The target is a calcium-binding protein from Azospirillum, and the chain shown may be only one of its domains. The binder is a nanobody, a single antibody domain that makes contact mainly through three loops, CDR1 to CDR3.

Target sequence: MIVTYYSYALTNGNDLAPSGSYPGSITDQFSIYGLGGNDTIVGGYYADYLDGGDGNDNLFGHGGSDTLLGGNGDDTLNGDTEADLLHGGSGYDVIYGGTTSASGNDTLIGGGSYSWDELYGGAGDDTYFHDPLLGGSTYIFDTADSNPGSADRLVFLNATLSDLQATWVNNNDLWIYLKSDINDNGQVDNGVLIENFRTNSNTVGISTIEQLQVGSTVYNFPALLGVV

Starting binder sequence: EVQLQASGGGFVQPGGSLRLSCAASGSTSSIAIVGWFRQAPGKEREFVSAIDTSGFDDSYYADSVKGRFTISRDNSKNTVYLQMNSLRAEDTATYYCAPIGPPSRGGSTKYWGQGTQVTVSS

The predicted pose of the binder on its target:
Amino acid sequence: MIVTYYSYALTNGNDLAPSGSYPGSITDQFSIYGLGGNDTIVGGYYADYLDGGDGNDNLFGHGGSDTLLGGNGDDTLNGDTEADLLHGGSGYDVIYGGTTSASGNDTLIGGGSYSWDELYGGAGDDTYFHDPLLGGSTYIFDTADSNPGSADRLVFLNATLSDLQATWVNNNDLWIYLKSDINDNGQVDNGVLIENFRTNSNTVGISTIEQLQVGSTVYNFPALLGVV
Amino acid sequence: EVQLQASGGGFVQPGGSLRLSCAASGSTSSIAIVGWFRQAPGKEREFVSAIDTSGFDDSYYADSVKGRFTISRDNSKNTVYLQMNSLRAEDTATYYCAPIGPPSRGGSTKYWGQGTQVTVSS
């Protein structure tokens, strides 16, 4: 099979690529730069580089180990299969690693900017990044992982373990945040919410994030919280 | 939907004590942290104290009240208390209790309720 490599920029308008004057198909490899506007960019079965740029973009990696950059604006990123690097950038972003066992081990970075991002790692051993210096909240929904031995990891950047505090929301969800983030509006808006971190019986389940990394140290995350 | 209601306010002389209560109605499983806030006339609402109600039992205090106020909870009564000692004129305000937690998906607005008045004067 012959794979064509395409590299091109779109316009500052709302574009769809590949389509029309933007060549390629799902069996090709891409580097596509959306620039401005609300773009839809669809990669192929090989490792792609997709940059949404400015605007509210939709990026689809499909197969291969892809790099998807949302950029500025409220973006939707879908890595699909194999190991992907997904970076939302600024704005409210929704990021999907992938839902099948072929999803691979994805890296999901919401990007902050005083909004909140939704990260769906899916299957595989996924790594989620939260940087409190960028502001905003990171919401992790790790509900598609059917592999009980998975090693999903939260990397909480620019903090020490003693800077962090945890609380349970709706009994099963973990909110982990900076102790210093209590504010006059009664919000803790610089932290990470992990949906269904524990079962109703205070046990690990398929939605549990197994590792917390702070600095160079990786902790057994359920053990830190007394989850058995 | 959970509502928190503050009560126990009143008139007190400087140096006196007062205990406020924050009682919850409805399901409380969604409340992670209960916070006390106060608002004096013409001023912005400010943080006073908070306590984790989910089982970690951590508590927090604004610098202006440390050493004078103590937050606590009674799990059997689903109630959070704020014990205010060594009260000063500047503690005069309407006191509110409210949940503290992550922003709701979809952007829910915080409900403050009516609060309870504390007046410290000689």

Residues are numbered sequentially along each chain, not by an antibody scheme. The site on the target combines strands (including T167, W168, V169, W175 and Y177), loops (including I182 to V188) and helical residues such as L161, K179, L224 and L225. It offers greasy and aromatic surface beside polar backbone, with positive charge at K179 and R198 and negative charge at E195.

In the starting model, the binder's CDR2 lay over the target's Q165 to W168, with D52 and S54 hydrogen-bonded to T167 and F56 packed nearby. In CDR3, P102 sat against V169, W175 and L193, R105 paired with E118, and K110 reached the backbone of G186.

Nothing here was measured in a laboratory: the structures and the effects on binding are all model predictions. Each variant was compared with the parent sequence, meaning the best design so far, and replaced it only if predicted to bind better.

## Variant 1: S54->R

S54->R, compared with the parent sequence, was predicted to reduce affinity for the target sharply, so the parent stayed in place. S54, in CDR2, had hydrogen-bonded to the target's T167 and to the backbone of W168, while also touching W168. With arginine there, the model gave no reliable placement. A likely factor was charge: arginine is positive, and this site already contained K179 and R198.

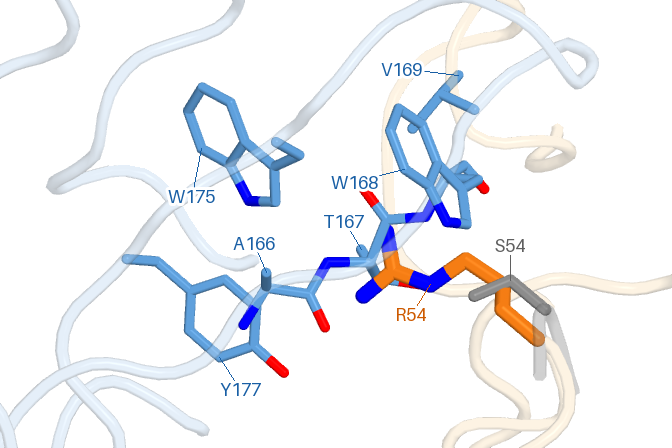
S54->R near the target's T167, W168 and V169, with the variant laid onto the earlier pose; the old side chain is gray, the new one orange and the target blue. Each close-up shows one of several predicted models, with close polar atoms joined by dashes; only those that persist from model to model count as bonds in the text.

## Variant 2: P102->F

The predicted verdict on P102->F was unchanged binding, and the parent sequence was kept. In CDR3, P102 had touched the target's V169, W175 and L193. F102 instead reached T167, V169, W175, Y177 and V188. Elsewhere, D52 gained a hydrogen bond to Q165, but I33 lost Y177, and F56 exchanged T167 and W168 for L164 and Q165. The larger aromatic ring probably gained contact locally, offset by the losses in CDR1 and CDR2.

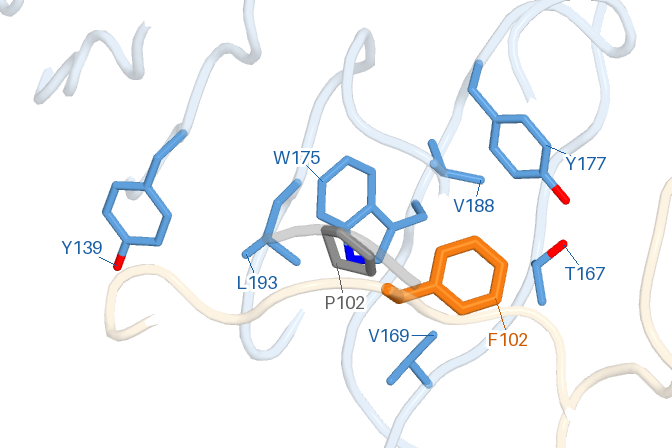
P102->F beside the target's V169, W175, Y177 and V188.

## Variant 3: P102->F/R105->G

With the parent sequence as the baseline, P102->F/R105->G was predicted to lower affinity for the target by a large margin, and it was not carried forward. R105, in CDR3, had packed on the target's W116 and E118 and formed a salt bridge with E118. Glycine has no side chain to do either. Because P102->F alone had been neutral, the predicted damage traced to R105->G in this setting, plausibly through the lost charge pair. The model could not place either new residue with confidence.

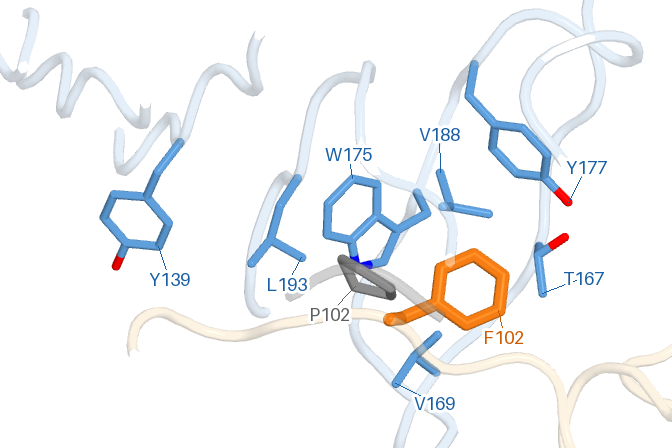
P102->F in the double mutant, near the target's V169, W175, Y177 and V188.

## Variant 4: P102->F/S104->K/R105->G

P102->F/S104->K/R105->G and binding to the target. Predicted direction: upward. This variant became the new parent sequence. F102 made the broad contacts seen before, and G105 had no lasting contact. S104 had merely approached the target's Y139, whereas K104 packed on W116 and L193. The whole pose also shifted, and F56 now touched L224 as well as L164 and Q165.

The only difference from the previous variant was S104->K, so lysine accounted for the predicted recovery in that background. It may have taken over part of R105's role by putting a long, positive side chain against W116.

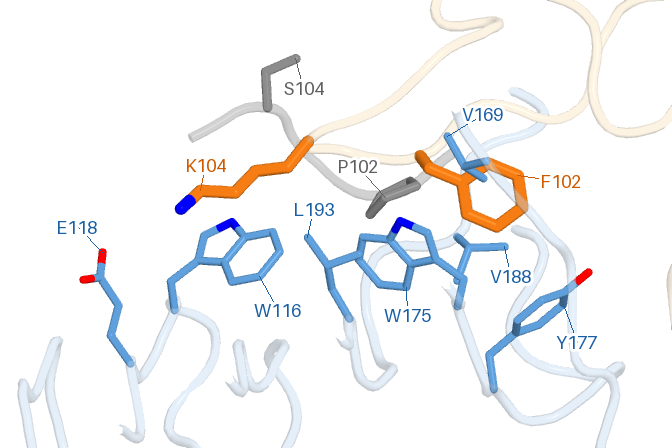
P102->F and S104->K near the target's W116, E118, W175 and L193.

## Variant 5: K104->M

A single change was made to the binder: K104->M. The predicted outcome for binding was a steep decline, and the parent sequence was retained. K104 had packed on the target's W116 and L193. Methionine is also long and flexible, but it carries no charge, and the model found no dependable placement for it. This suggests that lysine's positive charge mattered here, not just its greasy length.

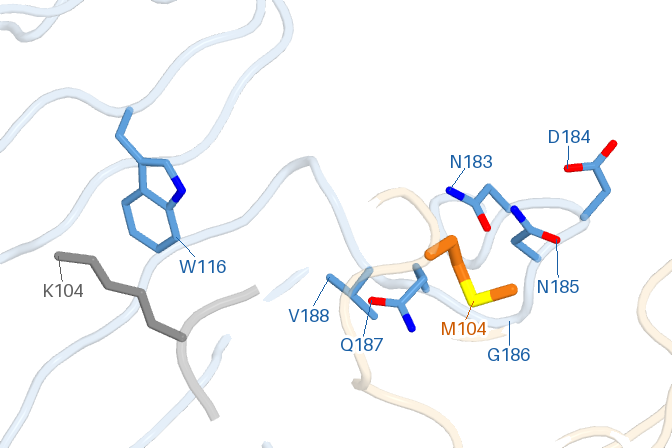
K104->M, laid onto the earlier pose, with the target's W116 and the stretch N183 to V188.

## Variant 6: D52->R/G55->N/D57->N

Introducing D52->R/G55->N/D57->N into the binder was predicted to lower its affinity for the target greatly, so the parent sequence did not change. All three positions are in CDR2. D52 had hydrogen-bonded to the target's Q165 and T167, G55 had lain close to Q165 and A166, and D57 had formed a salt bridge with K179 and a backbone hydrogen bond to Q165. The set removed two negative charges and added a positive one near K179, a probable source of repulsion. The separate contributions cannot be told apart.

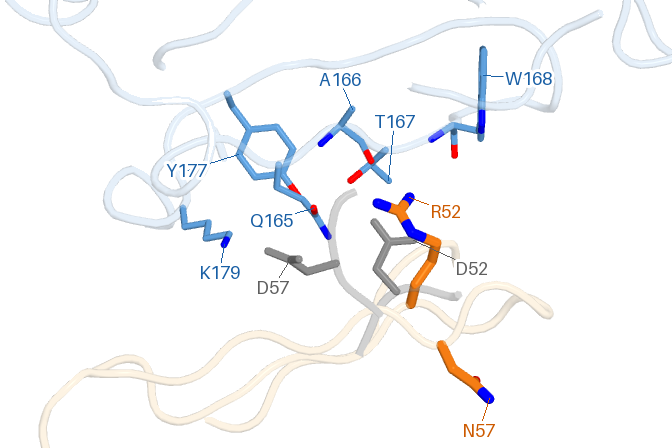
D52->R and D57->N, laid onto the earlier pose, near the target's Q165, T167 and K179.

## Variant 7: K110->Y

K110->Y, compared with the parent sequence, was predicted to reduce affinity for the target severely, and it was dropped. In this parent's model, K110, late in CDR3, only came near the target's Q187. The tyrosine could not be placed reliably. So slight a contact does not explain so large a predicted loss, and the cause remains open.

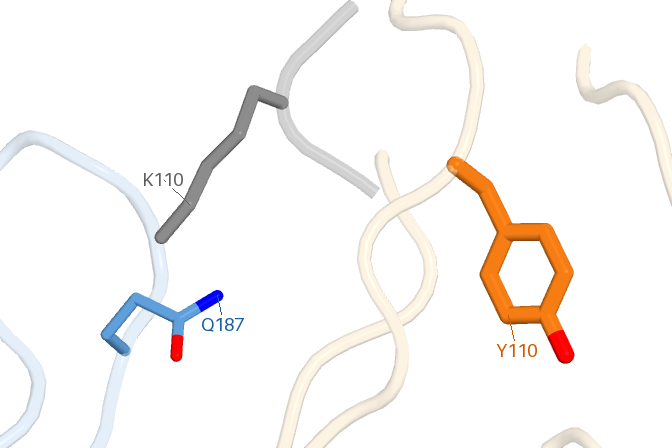
K110->Y, laid onto the earlier pose, near the target's Q187.

## Variant 8: G101->Q

The predicted verdict on G101->Q was improved binding, and the variant became the parent sequence. G101, in CDR3, had formed backbone-to-backbone hydrogen bonds with the target's G186 and V188. Q101 kept both and added a hydrogen bond to Q187, while K110 gained packing on N185. The likely benefit was a polar side chain meeting a polar neighbor without disturbing the backbone pairing.

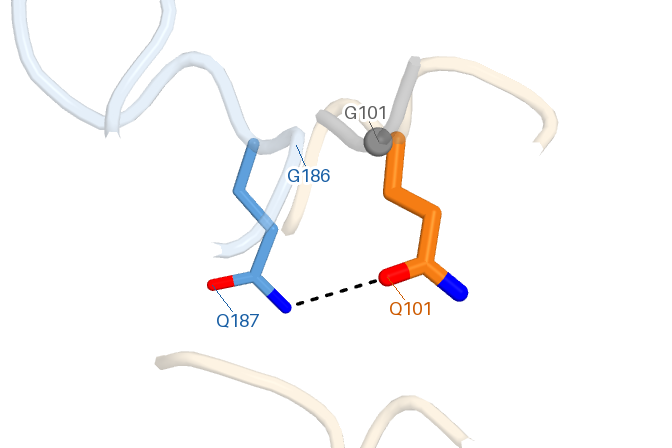
G101->Q beside the target's G186 and Q187.

## Variant 9: S54->E/D57->P

With the parent sequence as the baseline, S54->E/D57->P was predicted to raise affinity for the target, and it became the new parent. S54 had packed on the target's W168; E54 formed a salt bridge with R198. D57 gave up its salt bridge with K179 and its backbone hydrogen bond to Q165, and P57 had no stable contact of its own.

In the framework, R45 gained a hydrogen bond to N185 and F47 a backbone hydrogen bond to D184. In exchange, D52 lost its bond to Q165 and Y60 its bond to Y177. The opposite charges of E54 and R198 offer a reasonable explanation, but the two mutations were not separated.

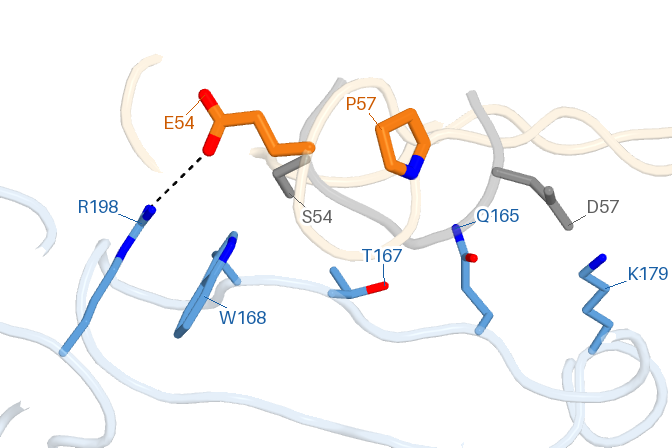
S54->E and D57->P near the target's Q165, W168, K179 and R198.

## Variant 10: F56->A/G105->T

F56->A/G105->T and binding to the target. Predicted direction: strongly downward. The parent sequence stood. F56, in CDR2, had packed among the target's L161, L164, Q165, A166, L224 and L225, with backbone hydrogen bonds to Q165 and A166. A56 held none of this. T105 touched V169 but lost G105's backbone hydrogen bond to Y139. The contacts of D52 with T167 and E54 with R198 also disappeared. Alanine was probably too small to fill the greasy patch, though the effect of G105->T was not isolated.

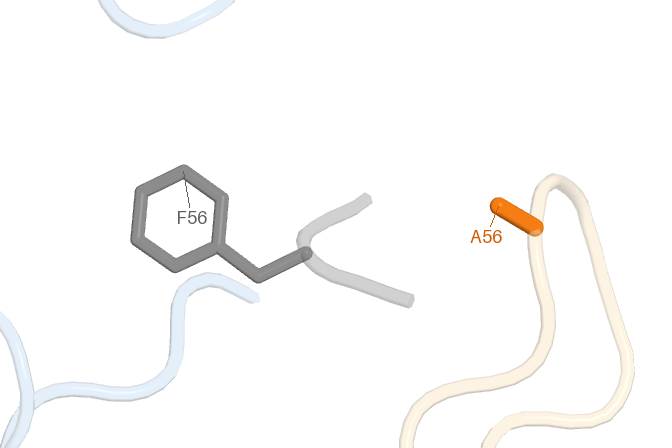
F56->A, with the old binder laid onto the new pose; no target residue is close enough to be drawn.

## Variant 11: D58->Y/F102->Y/K104->T

Three changes were made to the binder: D58->Y/F102->Y/K104->T. The predicted outcome for binding was a marked decline, leaving the parent sequence in place. D58, in CDR2, had paired with the target's K179. In CDR3, F102 had covered T167, V169, W175, Y177 and V188, while K104 had packed on Y139 and L193 and formed a salt bridge with E195. None of the replacements was placed with confidence. Losing the charges at 58 and 104 probably hurt, but the share due to each mutation is unknown.

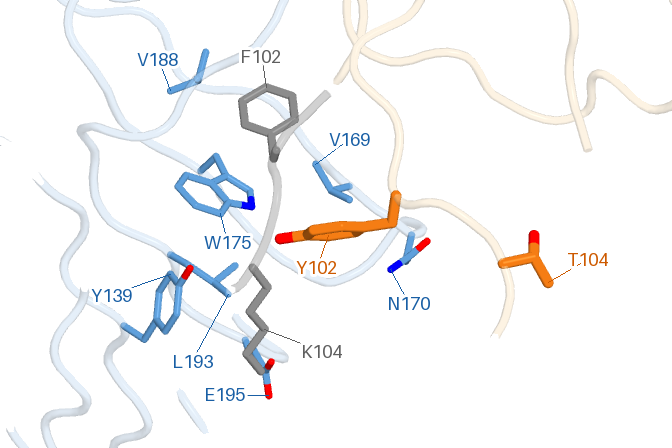
F102->Y and K104->T, laid onto the earlier pose, near the target's Y139, W175, L193 and E195.

## Variant 12: I33->V

Introducing I33->V into the binder was predicted to lower its affinity for the target, and the parent sequence was kept. In CDR1, both isoleucine and the slightly smaller valine packed on the target's T167, so contacts at this position do not explain the result. Farther away, P57 gained contact with Q165 and K179, but R45 lost N185, F47 lost D184 and F56 lost L164. Those losses may have outweighed the gains.

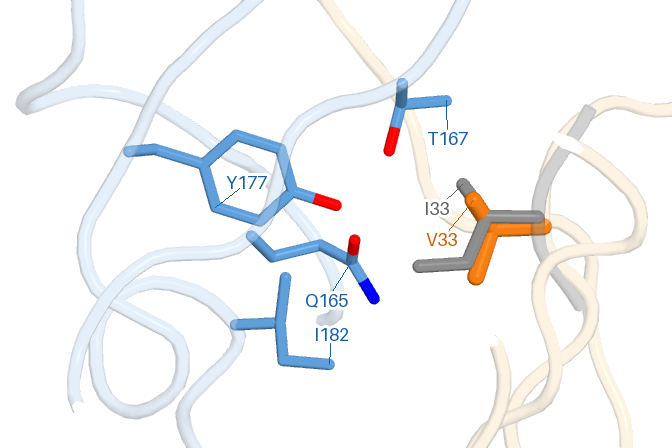
I33->V near the target's Q165, T167, Y177 and I182.

## Variant 13: F56->T/F102->L/P103->N

F56->T/F102->L/P103->N, compared with the parent sequence, was predicted to reduce affinity for the target heavily, and it was set aside. T56 lost F56's packing and backbone hydrogen bonds. L102 kept V169 and W175 but not T167, Y177 or V188. P103 had touched Q187; N103 instead packed on D189 and gained a backbone pairing with V188. The new polar contact probably could not make up for losing two aromatic rings, although the mutations were judged only together.

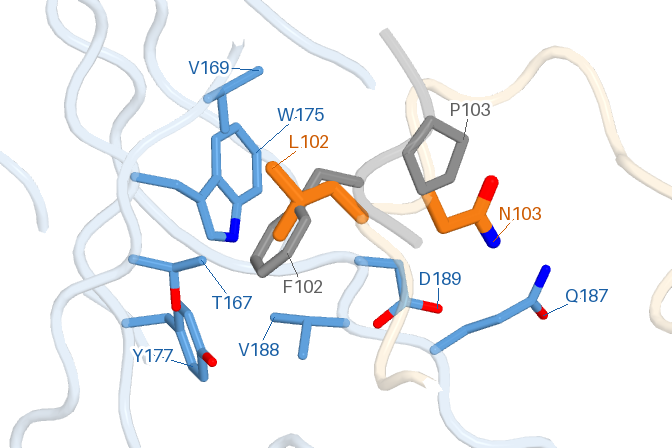
F102->L and P103->N near the target's V169, W175, V188 and D189.

## Variant 14: I33->V/G107->S/K110->R

The predicted verdict on I33->V/G107->S/K110->R was unchanged binding, so the parent sequence remained. V33 still packed on the target's T167, and neither G107 nor S107 made lasting contact. K110 had hydrogen-bonded to the backbone of G186; R110 did so too and added the backbone of N185. Against that, E54 lost its salt bridge with R198. I33->V alone had been predicted to weaken binding, so the other two mutations may have compensated, perhaps through arginine's extra hydrogen bonding.

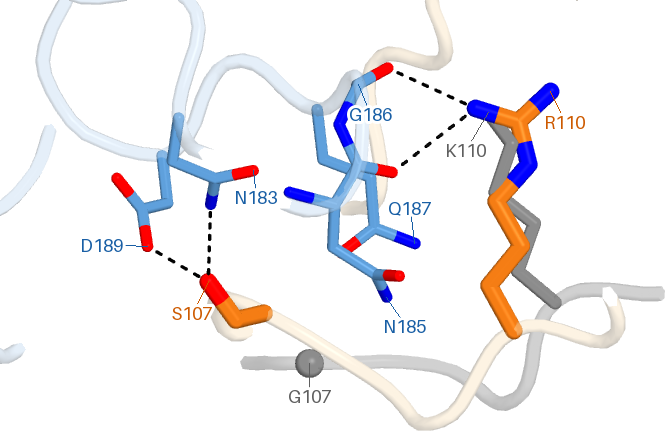
K110->R and G107->S near the target's N185, G186, Q187 and D189.

## Variant 15: G55->D/I100->V/G106->Y

With the parent sequence as the baseline, G55->D/I100->V/G106->Y was predicted to lower affinity for the target substantially, and the parent was retained. G55 had lain close to the target's A166, W168 and L225, I100 had packed on I182 and G186, and G106 had come near W116. No new residue was placed reliably. Side chains added at two glycines may have crowded the interface, but the contacts cannot show which mutation did the harm.

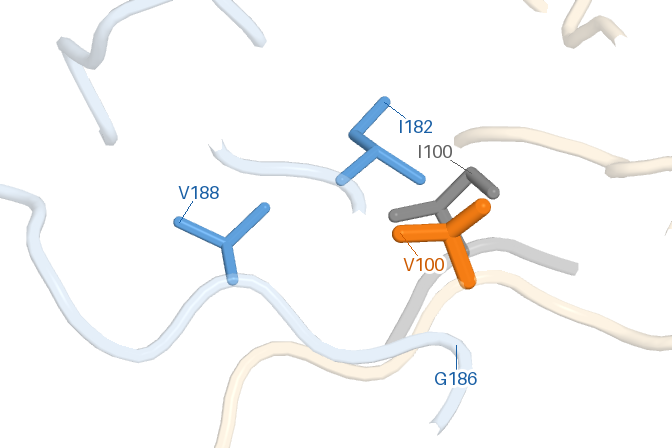
I100->V near the target's I182, G186 and V188.

## Variant 16: D52->Y/F56->E/F102->V

D52->Y/F56->E/F102->V and binding to the target. Predicted direction: sharply downward. The parent sequence was unchanged. D52 had hydrogen-bonded to the target's T167, F56 had filled the patch around L161, L164, L224 and L225, and F102 had covered W175 and Y177. The model settled on no clear position for their replacements. A charged glutamate was probably a poor match for that greasy patch, though the other changes may have contributed.

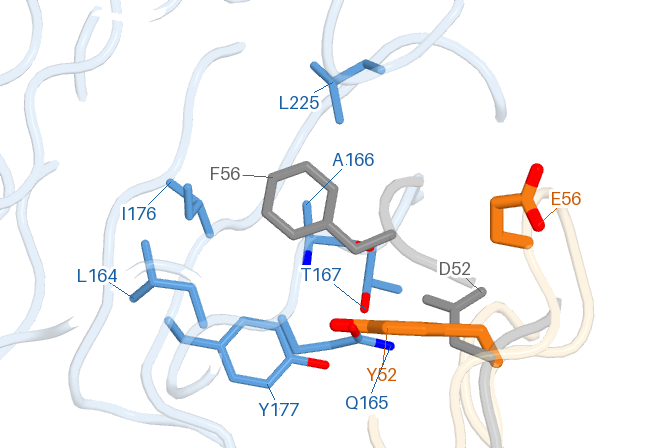
F56->E and D52->Y, laid onto the earlier pose, near the target's L164, A166, T167 and L225.

## The best design

The best design overall was the parent sequence established by variant 9. It combined S54->E, D57->P, G101->Q, P102->F, S104->K and R105->G, and was predicted to bind far better than the starting binder. The model was moderately confident in its interface.

Best binder sequence: EVQLQASGGGFVQPGGSLRLSCAASGSTSSIAIVGWFRQAPGKEREFVSAIDTEGFPDSYYADSVKGRFTISRDNSKNTVYLQMNSLRAEDTATYYCAPIQFPKGGGSTKYWGQGTQVTVSS

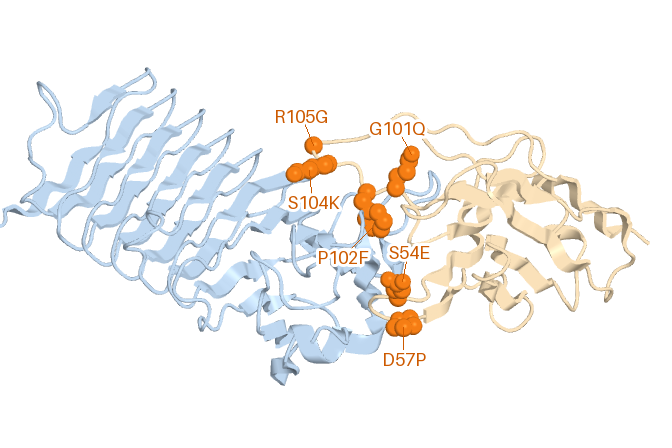
The whole complex, with the target pale blue, the binder pale orange and the side chains that differ from the start shown as orange spheres.

## What this target wants from a binder

The predictions favored two aromatic anchors. F56 suited the greasy patch formed by the target's L161, L164, A166, L224 and L225; alanine, threonine and glutamate there all appeared in losing combinations. F102 suited the surface around V169, W175 and Y177. It was neutral by itself but belonged to the best design, while tyrosine, leucine and valine appeared only in losing sets.

Charge needed to match its surroundings. Lysine was favored at 104, near E195, and methionine alone was predicted to be much worse. Glycine at 105 was acceptable with K104 but not with the original S104. Glutamate at 54 suited R198, whereas arginine did not. Aspartate remained the safer choice at 52 and 58, although its replacements were tried only in groups.

Along the target's N185 to V188, the predictions favored a polar side chain at 101 that left the backbone pairing intact, and a long, positive one at 110. Lysine worked there and arginine was tolerated in combination, but tyrosine was not. Isoleucine was modestly preferred over valine at 33.

The changes to avoid were small or charged residues at 56, added positive charge in CDR2, and loss of the lysine at 104. Bulk at glycines 55 and 106 also deserves caution, though neither was tested alone.